# Side-chain replacements in a minibinder against a DUF922 protein

An exposed β-strand offers hydrogen bonds to a partner's backbone, but that partner must also fit its side chains among the polar, charged and nonpolar groups nearby. This is the problem posed by a bacterial DUF922 domain-containing protein, where the site is a long strand flanked by helices and loops. All structures here are computer models, and the effects on binding are predicted from their interfaces rather than measured.

Target: MGLRLLVLFFLLLNTASRDEVTITWNESKKLSWSDFKGNIDPNSDAVAVTASGITFSFSVQQANGRNVSFKANAEAHFYPEQSWYLSDSGNDHILAHEQLHFDITELHVRQLRYGIAQLKVSQNINEDLGELHQKTNADLAKMQHAYDTQTQNSIHMERQAIWSQFVKDELNKFRAYKSK

Starting 94-residue minibinder: EKKLKTKSLDISRAKIKFIDDGKPILLTLDEKVEIDDDDGKKKYKITATVENDDDIDEDELKKLVKKLLKLRKKLLKKYVKDDDDEVEITLKIK

Folding the sequences together gives this model.
């Protein structure tokens, strides 16, 4: 059985670009179930889905065909309209499990910010920023998967507690790069 | 006996702006990875949106599309580990 690739191409004309509604990670404001506003997927066997990720932006200023400066920013975003839960399953334990998915995203934003701070402008800065972004997203996806696998999607209470403490410790390690 | 399952949907976004002669080209990459594990088969869904100036010429648009496809191939190497995996890519140009 081989790799299947489906490419859909269409052009949206005269459509104003609107950013999807997001919630930026905040230490003082945790998610609540009211933030999960997405439509339930009837084909899913999940009781909750957290949609989150890194929004990375950068610009490179050129003079005389040479890169002379750059700016980069990263944020951890939760997507209310793509996140959902089954109301019969919405309890504090599952909410804490979903919150940790978002905390894991913040952790990788902090690591990305640290990596950006180590970069200096060069004629390879576009490639350097792109590679850093790619590596960070790869690491994020790997940790999100390991988290659900090792906690058995929150069911394994001891492993859930280990993961909660691990993420808390890692966030503290990168506290200098915290989102506001 | 109900089985409890939760999922994380990874959404990677990249917004890239080039400042050359005062005309920025904003490139927005909306990367959504949904892993649907059905007997080890995974489905990846990737959406890339390009914002452009209404006055962008056809040749510049073709170059931008080519860059996006190259970036998508790099991301695919990260996610596709199994012959049974499915990948869906949607390109939007505004």
């Amino acid at each position: 059985m081989g790799l299947r690739l489906l490419v859909l191409f269409f052009l949206l004309l005269n459509t104003a670009s609107r950013d999807e509604v997001t919630i930026t990670w905040n230490e003082s404001k945790k998610l609540s179930w009211s933030d999960f506003k997405g439509n339930i997927d009837p084909n899913s066997d999940a009781v909750a889905v957290t949609a989150s990720g890194i929004t990375f932006s950068f610009s490179v200023q050129q003079a005389n065909g040479r890169n002379v400066s750059f700016k980069a920013n990263a944020e951890a975003h939760f997507y209310p309209e793509q996140s959902w839960y089954l109301s019969d399953s919405g309890n504090d334990h599952i909410l804490a499990h979903e919150q940790l998915h978002f905390d894991i995203t913040e952790l990788h934003v902090r690591q990305l910010r640290y990596g950006i701070a180590q970069l200096k402008v060069s004629q390879n800065i576009n490639e350097d920023l792109g590679e850093l972004h790619q590596k960070t997203n790869a690491d994020l996806a790997k940790m999100q998967h390991a988290y659900d696998t090792q906690t058995q999607n929150s069911i394994h209470m001891e492993r859930q507690a280990i993961w909660s403490q691990f993420v808390k410790d890692e966030l503290n390690k990168f506290r200098a790069y915290k989102s506001k | 006996e109900k089985k409890l399952k939760t999922k994380s949907l990874d959404i990677s976004r990249a917004k890239i702006k080039f400042i050359d002669d005062g005309k920025p080209i904003l490139l927005t990459l909306d990367e959504k990875v949904e892993i649907d594990d059905d007997d080890g088969k995974k489905k990846y869904k990737i959406t890339a949106t390009v914002e452009n100036d209404d006055d962008i010429d056809e040749d510049e648009l073709k170059k931008l599309v080519k860059k996006l496809l190259k970036l998508r191939k790099k991301l695919l190497k990260k996610y596709v580990k199994d012959d049974d995996d499915e990948v869906e890519i949607t390109l939007k140009i505004k």

Each round alters the parent sequence, meaning the best design so far.

## 1. Leu91Met

Leu91Met probably leaves the binder holding the target about as tightly in the prediction, and it is not kept. In the binder's last strand, Leu91 makes a backbone hydrogen bond with target Leu8 and rests against target Phe9. Methionine keeps the Phe9 contact without the bond, suggesting that either nonpolar side chain serves here.

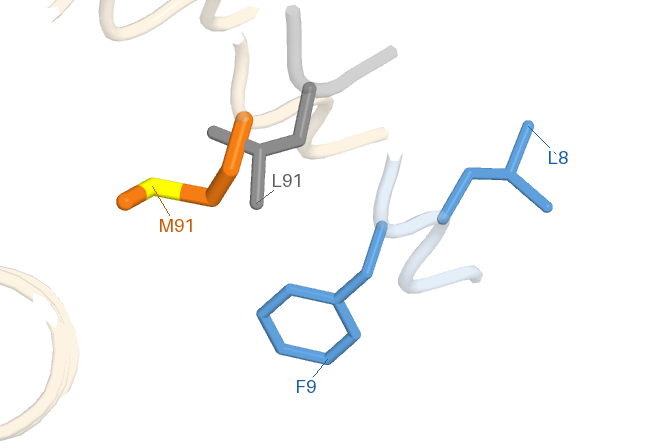
Leu91Met, with the old side chain in gray, the new one in orange, and target Leu8 and Phe9 in blue. In every panel, a dashed line is a polar contact in that particular model; the text follows the consensus of the predictions, so the two can differ.

## 2. Ile11Met

Following Ile11Met, the target is predicted to be bound better, and this design becomes the parent sequence. In the loop between the binder's first two strands, isoleucine touches target Tyr79 and pairs with the backbone of Ser52 and Ile54. Methionine gives up the Ile54 bond but adds packing against target Ala51 and Ser52 as the pose shifts. Its longer, flexible nonpolar chain may fit this surface more closely.

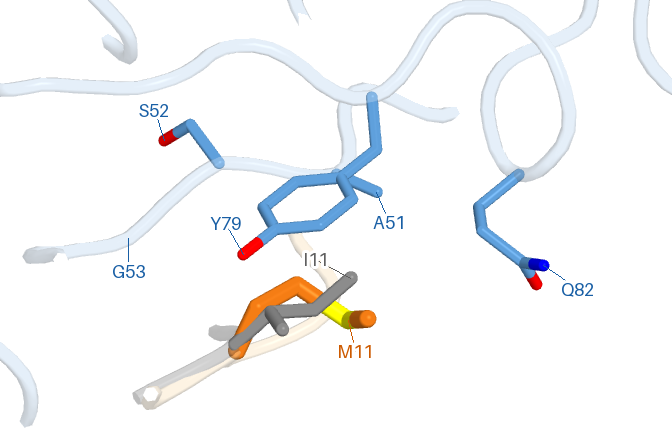
Ile11Met beside target Ala51, Ser52, Gly53, Tyr79 and Gln82.

## 3. Leu9Phe

In terms of predicted binding, Leu9Phe is a step backward, so leucine stays. Both residues, in the binder's first strand, lie against target Val49 and Ala51 and pair with the backbone of Thr50 and Ser52. The ring finds no new partner, and these unchanged contacts do not explain the loss.

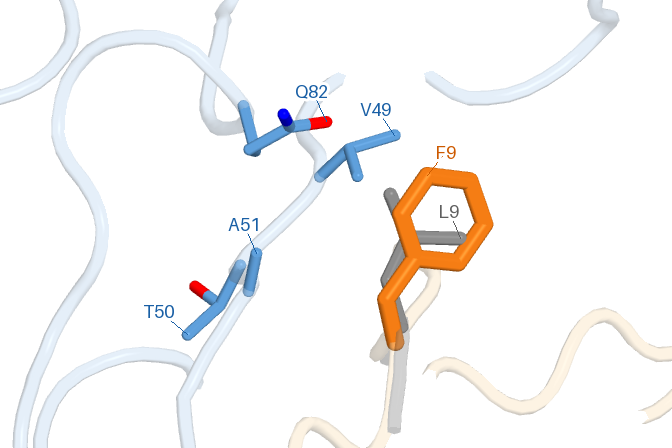
Leu9Phe with target Val49, Thr50, Ala51 and Gln82.

## 4. Thr6Gln

Bearing Thr6Gln, the binder is expected to bind less strongly, and the replacement is dropped. Threonine, in the first strand, sits against target His97 and Glu98 and hydrogen-bonds to the histidine. Glutamine instead bonds to target Ser52 and touches Gln144. The pose shifts, and binder Lys15 loses its salt bridge to target Asp19. The longer side chain seems unable to occupy threonine's niche.

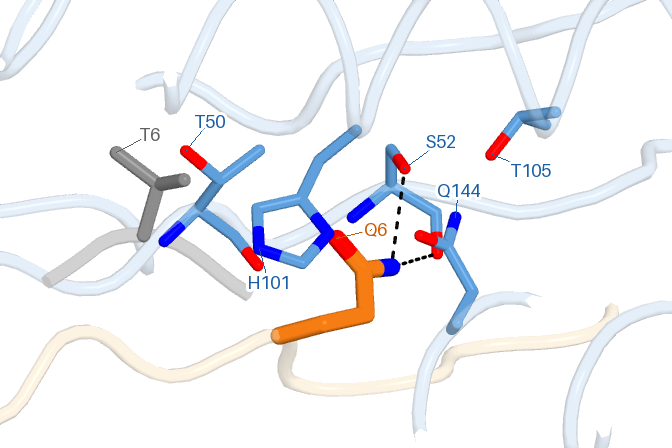
Thr6Gln near target Ser52, His101 and Gln144, with the old binder laid onto the new pose.

## 5. Leu68Arg

Leu68Arg probably tightens binding, according to the models, and is carried forward. Leucine, in the binder's helix, only grazes target Leu11, whereas arginine hydrogen-bonds to target Asn126. Nearby, binder Leu71 gains contact with target Glu127, and binder Arg72 bonds to target His133. A long hydrogen-bond donor plausibly suits this polar target helix better than leucine does.

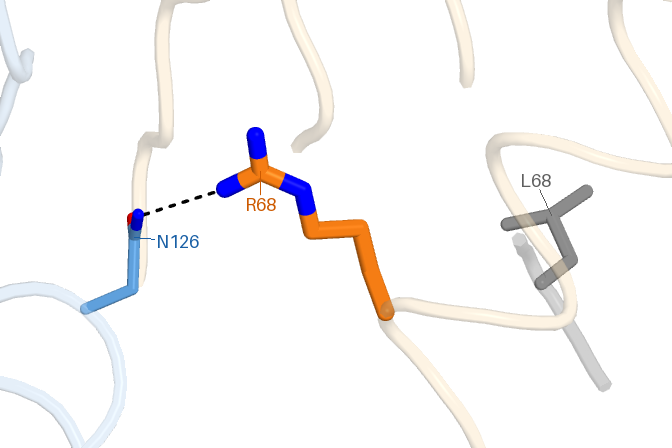
Leu68Arg and target Asn126, with the old binder superposed on the new pose.

## 6. Pro24Tyr

Following Pro24Tyr, the target is predicted to be bound far worse than by the parent sequence, which stands. Neither residue, in the binder's third strand, makes lasting contact with the target. Elsewhere, binder Lys7 loses a salt bridge to target Asp45. The local contacts offer no explanation, though proline may help shape the binder's fold.

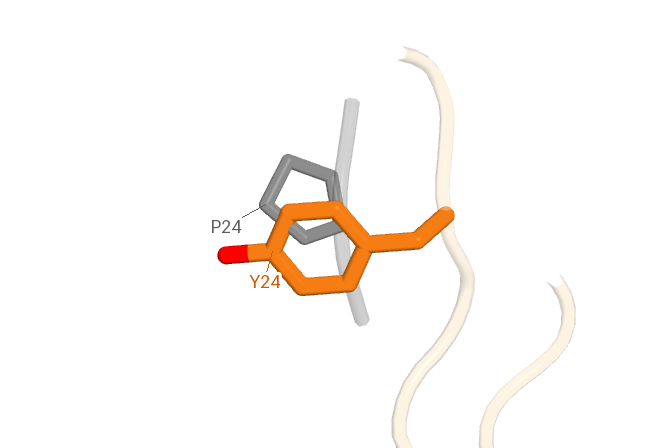
Pro24Tyr, with no target residue close enough to draw.

## 7. Thr6Glu

For computed binding, Thr6Glu is a setback, and threonine remains. In the parent sequence, Thr6 hydrogen-bonds to target His97 and Glu98. Glutamate stays in this niche and bonds to target Ser154, but it forfeits threonine's bonds to those helix residues and puts a negative charge beside Glu98. Repulsion probably adds to the cost of lengthening this side chain.

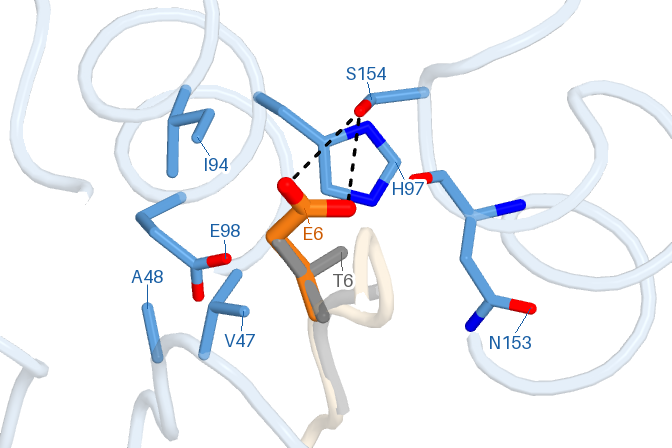
Thr6Glu among target Val47, Ile94, His97, Glu98 and Ser154.

## 8. Lys5Ser/Leu75His

Carrying Lys5Ser/Leu75His, the binder is predicted to bind far less strongly, and neither replacement is kept. At loop position 5, serine preserves the backbone bond to target Val47 but loses lysine's salt bridge to Asp45 and its contact with Asn153. At helix position 75, histidine still meets target Gly130 and Gln134 but no longer Glu131. Either change, or both, could be responsible.

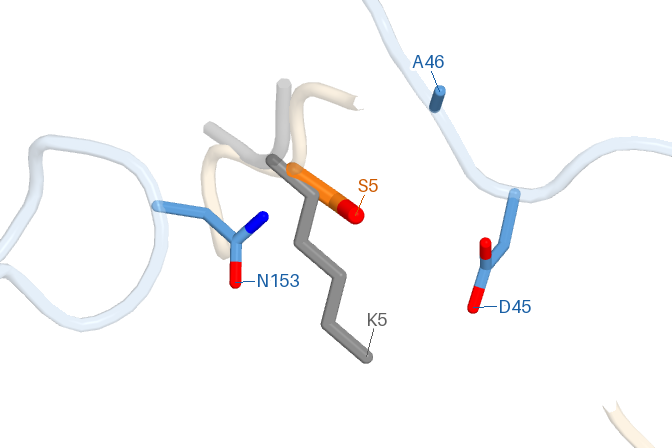
Lys5Ser with target Asp45, Ala46 and Asn153.

## 9. Lys62Trp

Lys62Trp is expected to leave the target less tightly held, so the parent sequence is unchanged. This helix position has no persistent target contact with either residue. Hydrogen bonds from binder Thr6 to target Asn153 and from binder Arg72 to target His133 disappear, so the bulky ring may act indirectly.

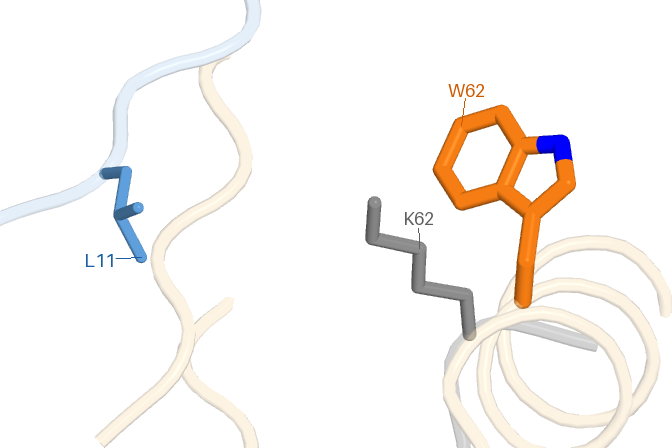
Lys62Trp and target Leu11.

## 10. Arg72Val

After Arg72Val, modelled binding is much weaker, and arginine is retained. Arginine reaches from the binder's helix to hydrogen-bond with target His133, while valine makes no stable contact. Binder Lys7 also loses its salt bridge to target Asp45. The missing bonds may be only part of the cause, since short, β-branched valine is also a poor helix former.

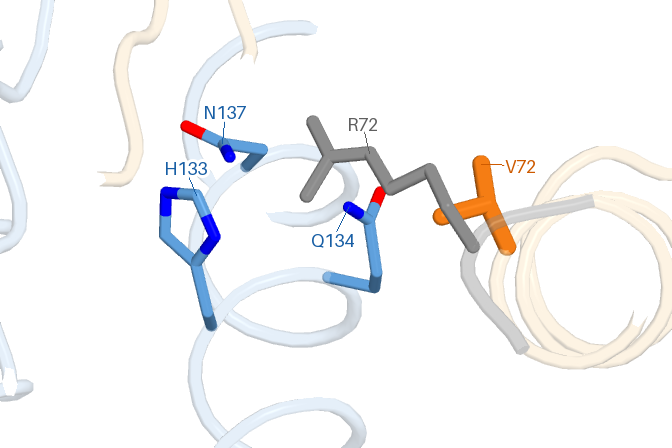
Arg72Val with target His133, Gln134 and Asn137.

## 11. Met11Gln

In terms of predicted binding, Met11Gln falls behind the parent sequence and is discarded. Glutamine keeps the contact with target Tyr79, restores the Ile54 backbone bond and adds a hydrogen bond to Gln82, but loses methionine's packing against Ala51 and Ser52. Isoleucine also lacks that packing, so nonpolar contact there appears to be worth more than added hydrogen bonds.

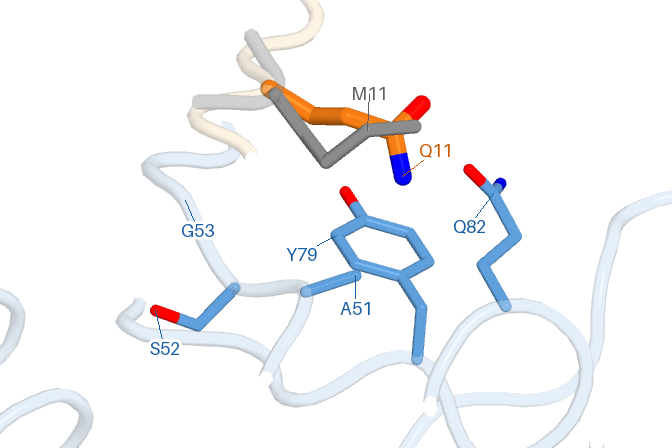
Met11Gln beside target Ala51, Ser52, Tyr79 and Gln82.

## 12. Leu75Phe

With Leu75Phe, the binder is computed to bind far less strongly, so leucine stays. Leucine lies against Gly130, Glu131 and Gln134 of the target helix, and phenylalanine trades Gly130 for Lys135. Binder Leu71 parts from target Glu127, binder Arg72 from target His133, and binder Lys78 loses its salt bridge to target Glu131. The ring may wedge the two helices apart.

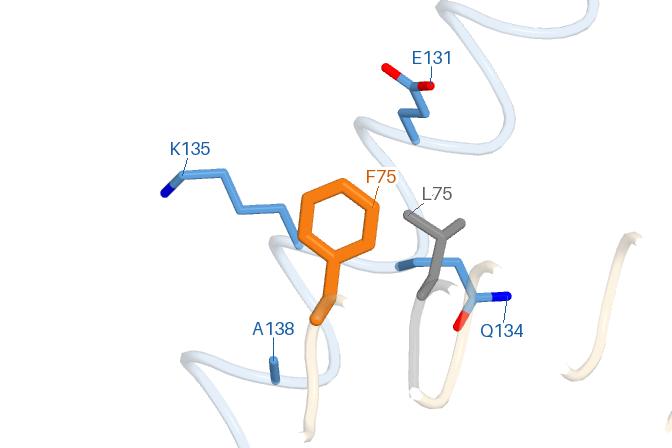
Leu75Phe near target Glu131, Gln134, Lys135 and Ala138, with the old binder laid onto the new pose.

## 13. Lys15Asn

Lys15Asn probably leaves modelled binding about as tight, and it is not adopted. In the binder's second strand, both residues pair with the backbone of target Phe56 and Phe58. Asparagine exchanges lysine's salt bridge to target Asp19 for a hydrogen bond to Ser57. The exchange may be even, or the backbone may do most of the work.

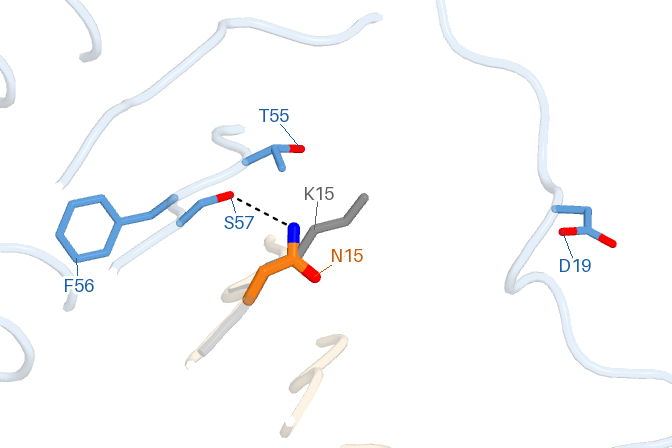
Lys15Asn with target Asp19, Thr55, Phe56 and Ser57.

## 14. Asp10Pro/Arg72Tyr

Following Asp10Pro/Arg72Tyr, the target is expected to be bound better, and both replacements enter the parent sequence. In the first strand, aspartate's contact with target Ala141 gives way to proline's light touch on Ser52. In the helix, tyrosine lacks arginine's bond to target His133 and only brushes Gln134, which binder Val80 now meets. These sparse contacts do not explain the gain, and neither replacement can be credited alone.

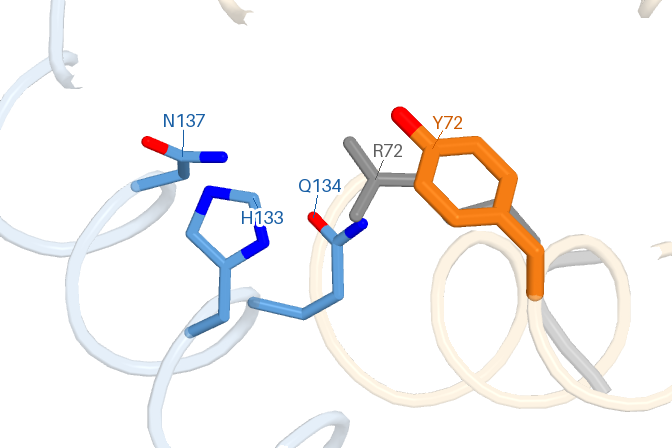
Arg72Tyr with target His133, Gln134 and Asn137.

## 15. Arg13Pro

For predicted binding, Arg13Pro is a large step backward and is rejected. Arginine, in the second strand, pairs with the backbone of target Ile54 and Phe56 and lies against Thr55. Proline loses all of this and touches only target Tyr79. With no amide hydrogen and a constrained backbone, it most likely interrupts the strand pairing.

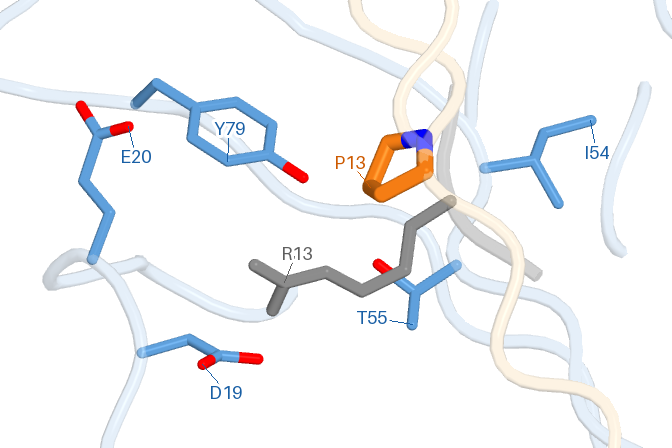
Arg13Pro among target Asp19, Glu20, Ile54, Thr55 and Tyr79.

## 16. Ser12Met

Bearing Ser12Met, the binder is predicted to bind less strongly, and serine remains. This second-strand serine hydrogen-bonds to target Asn137. Methionine replaces that bond with packing against target Ile54, Phe56, His133, Thr136 and Asn137. However, the pose shifts, binder Met11 loses packing with target Ser52, and binder Leu75 and Val80 leave target Gln134. Making room for the larger side chain apparently costs more than it returns.

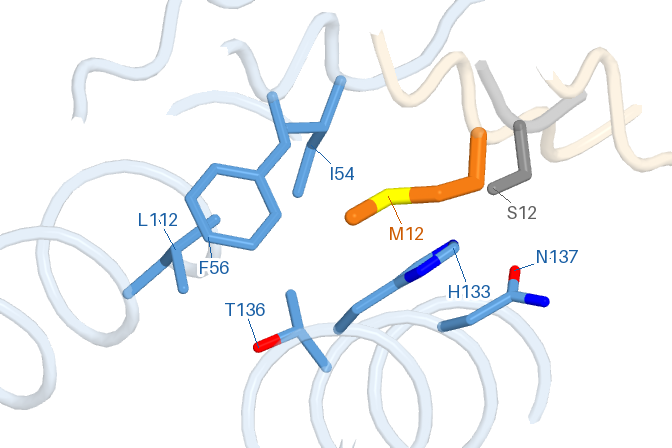
Ser12Met among target Ile54, Phe56, His133, Thr136 and Asn137.

## 17. Leu76Pro

Leu76Pro is expected to leave the target far less tightly bound, and it is not kept. Leucine only skims target Gln134, and proline has no lasting contact. Further along the helix, binder Tyr79 loses target Glu131 and binder Val80 loses target Gln134. Proline probably distorts the helix, and new contacts along the binder's last strand do not compensate.

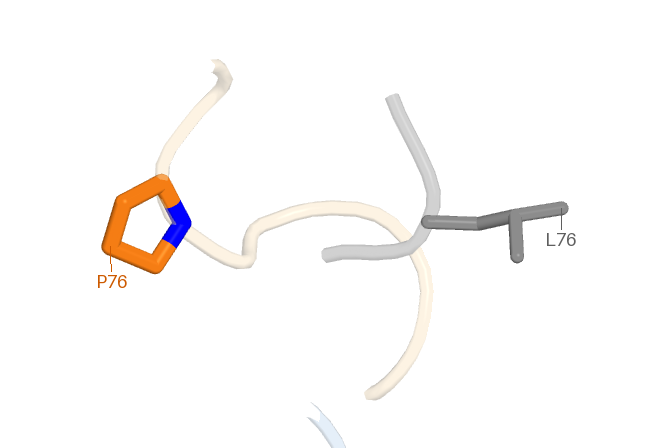
Leu76Pro, with the old binder laid onto the new pose and no target residue near enough to draw.

## The resulting design

The best design comes from round 14 and carries Asp10Pro/Ile11Met/Leu68Arg/Arg72Tyr. It is predicted to bind far better than the starting design, and its interface is modelled with confidence.

Final sequence: EKKLKTKSLPMSRAKIKFIDDGKPILLTLDEKVEIDDDDGKKKYKITATVENDDDIDEDELKKLVKKRLKLYKKLLKKYVKDDDDEVEITLKIK

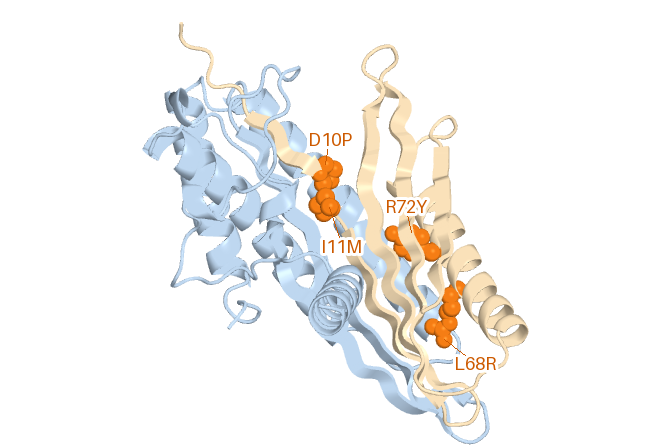
The final complex, with the target in pale blue, the binder in pale orange, and side chains that differ from the start as orange spheres.

## What this target wants from a binder

The predictions favor an extended segment, binder residues 5 to 17, paired through its backbone with target residues 47 to 58. Along it, they prefer small hydroxyl side chains facing the target's helices: threonine at 6 for target His97 and Glu98, and serine at 12 for target Asn137. Position 9 does better with leucine than phenylalanine, and position 11 with flexible, nonpolar methionine against target Ala51, Ser52 and Tyr79. Binder Lys5 supplies a salt bridge to target Asp45, though its value is not isolated, while position 15 accepts lysine or asparagine.

The binder's helix forms the other contact surface. Here the models favor arginine at 68 for target Asn126 and leucine at 75 against target Gly130, with binder Lys78 and Tyr79 engaging target Glu131. Binder Tyr72 is supported only in combination with Pro10.

They disfavor proline at binder positions 13 and 76, longer or acidic side chains at 6, added bulk at 12 or 75, and valine at 72. Aromatic replacements at 24 and 62 also weaken predicted binding, so a position without target contacts is not necessarily free to change.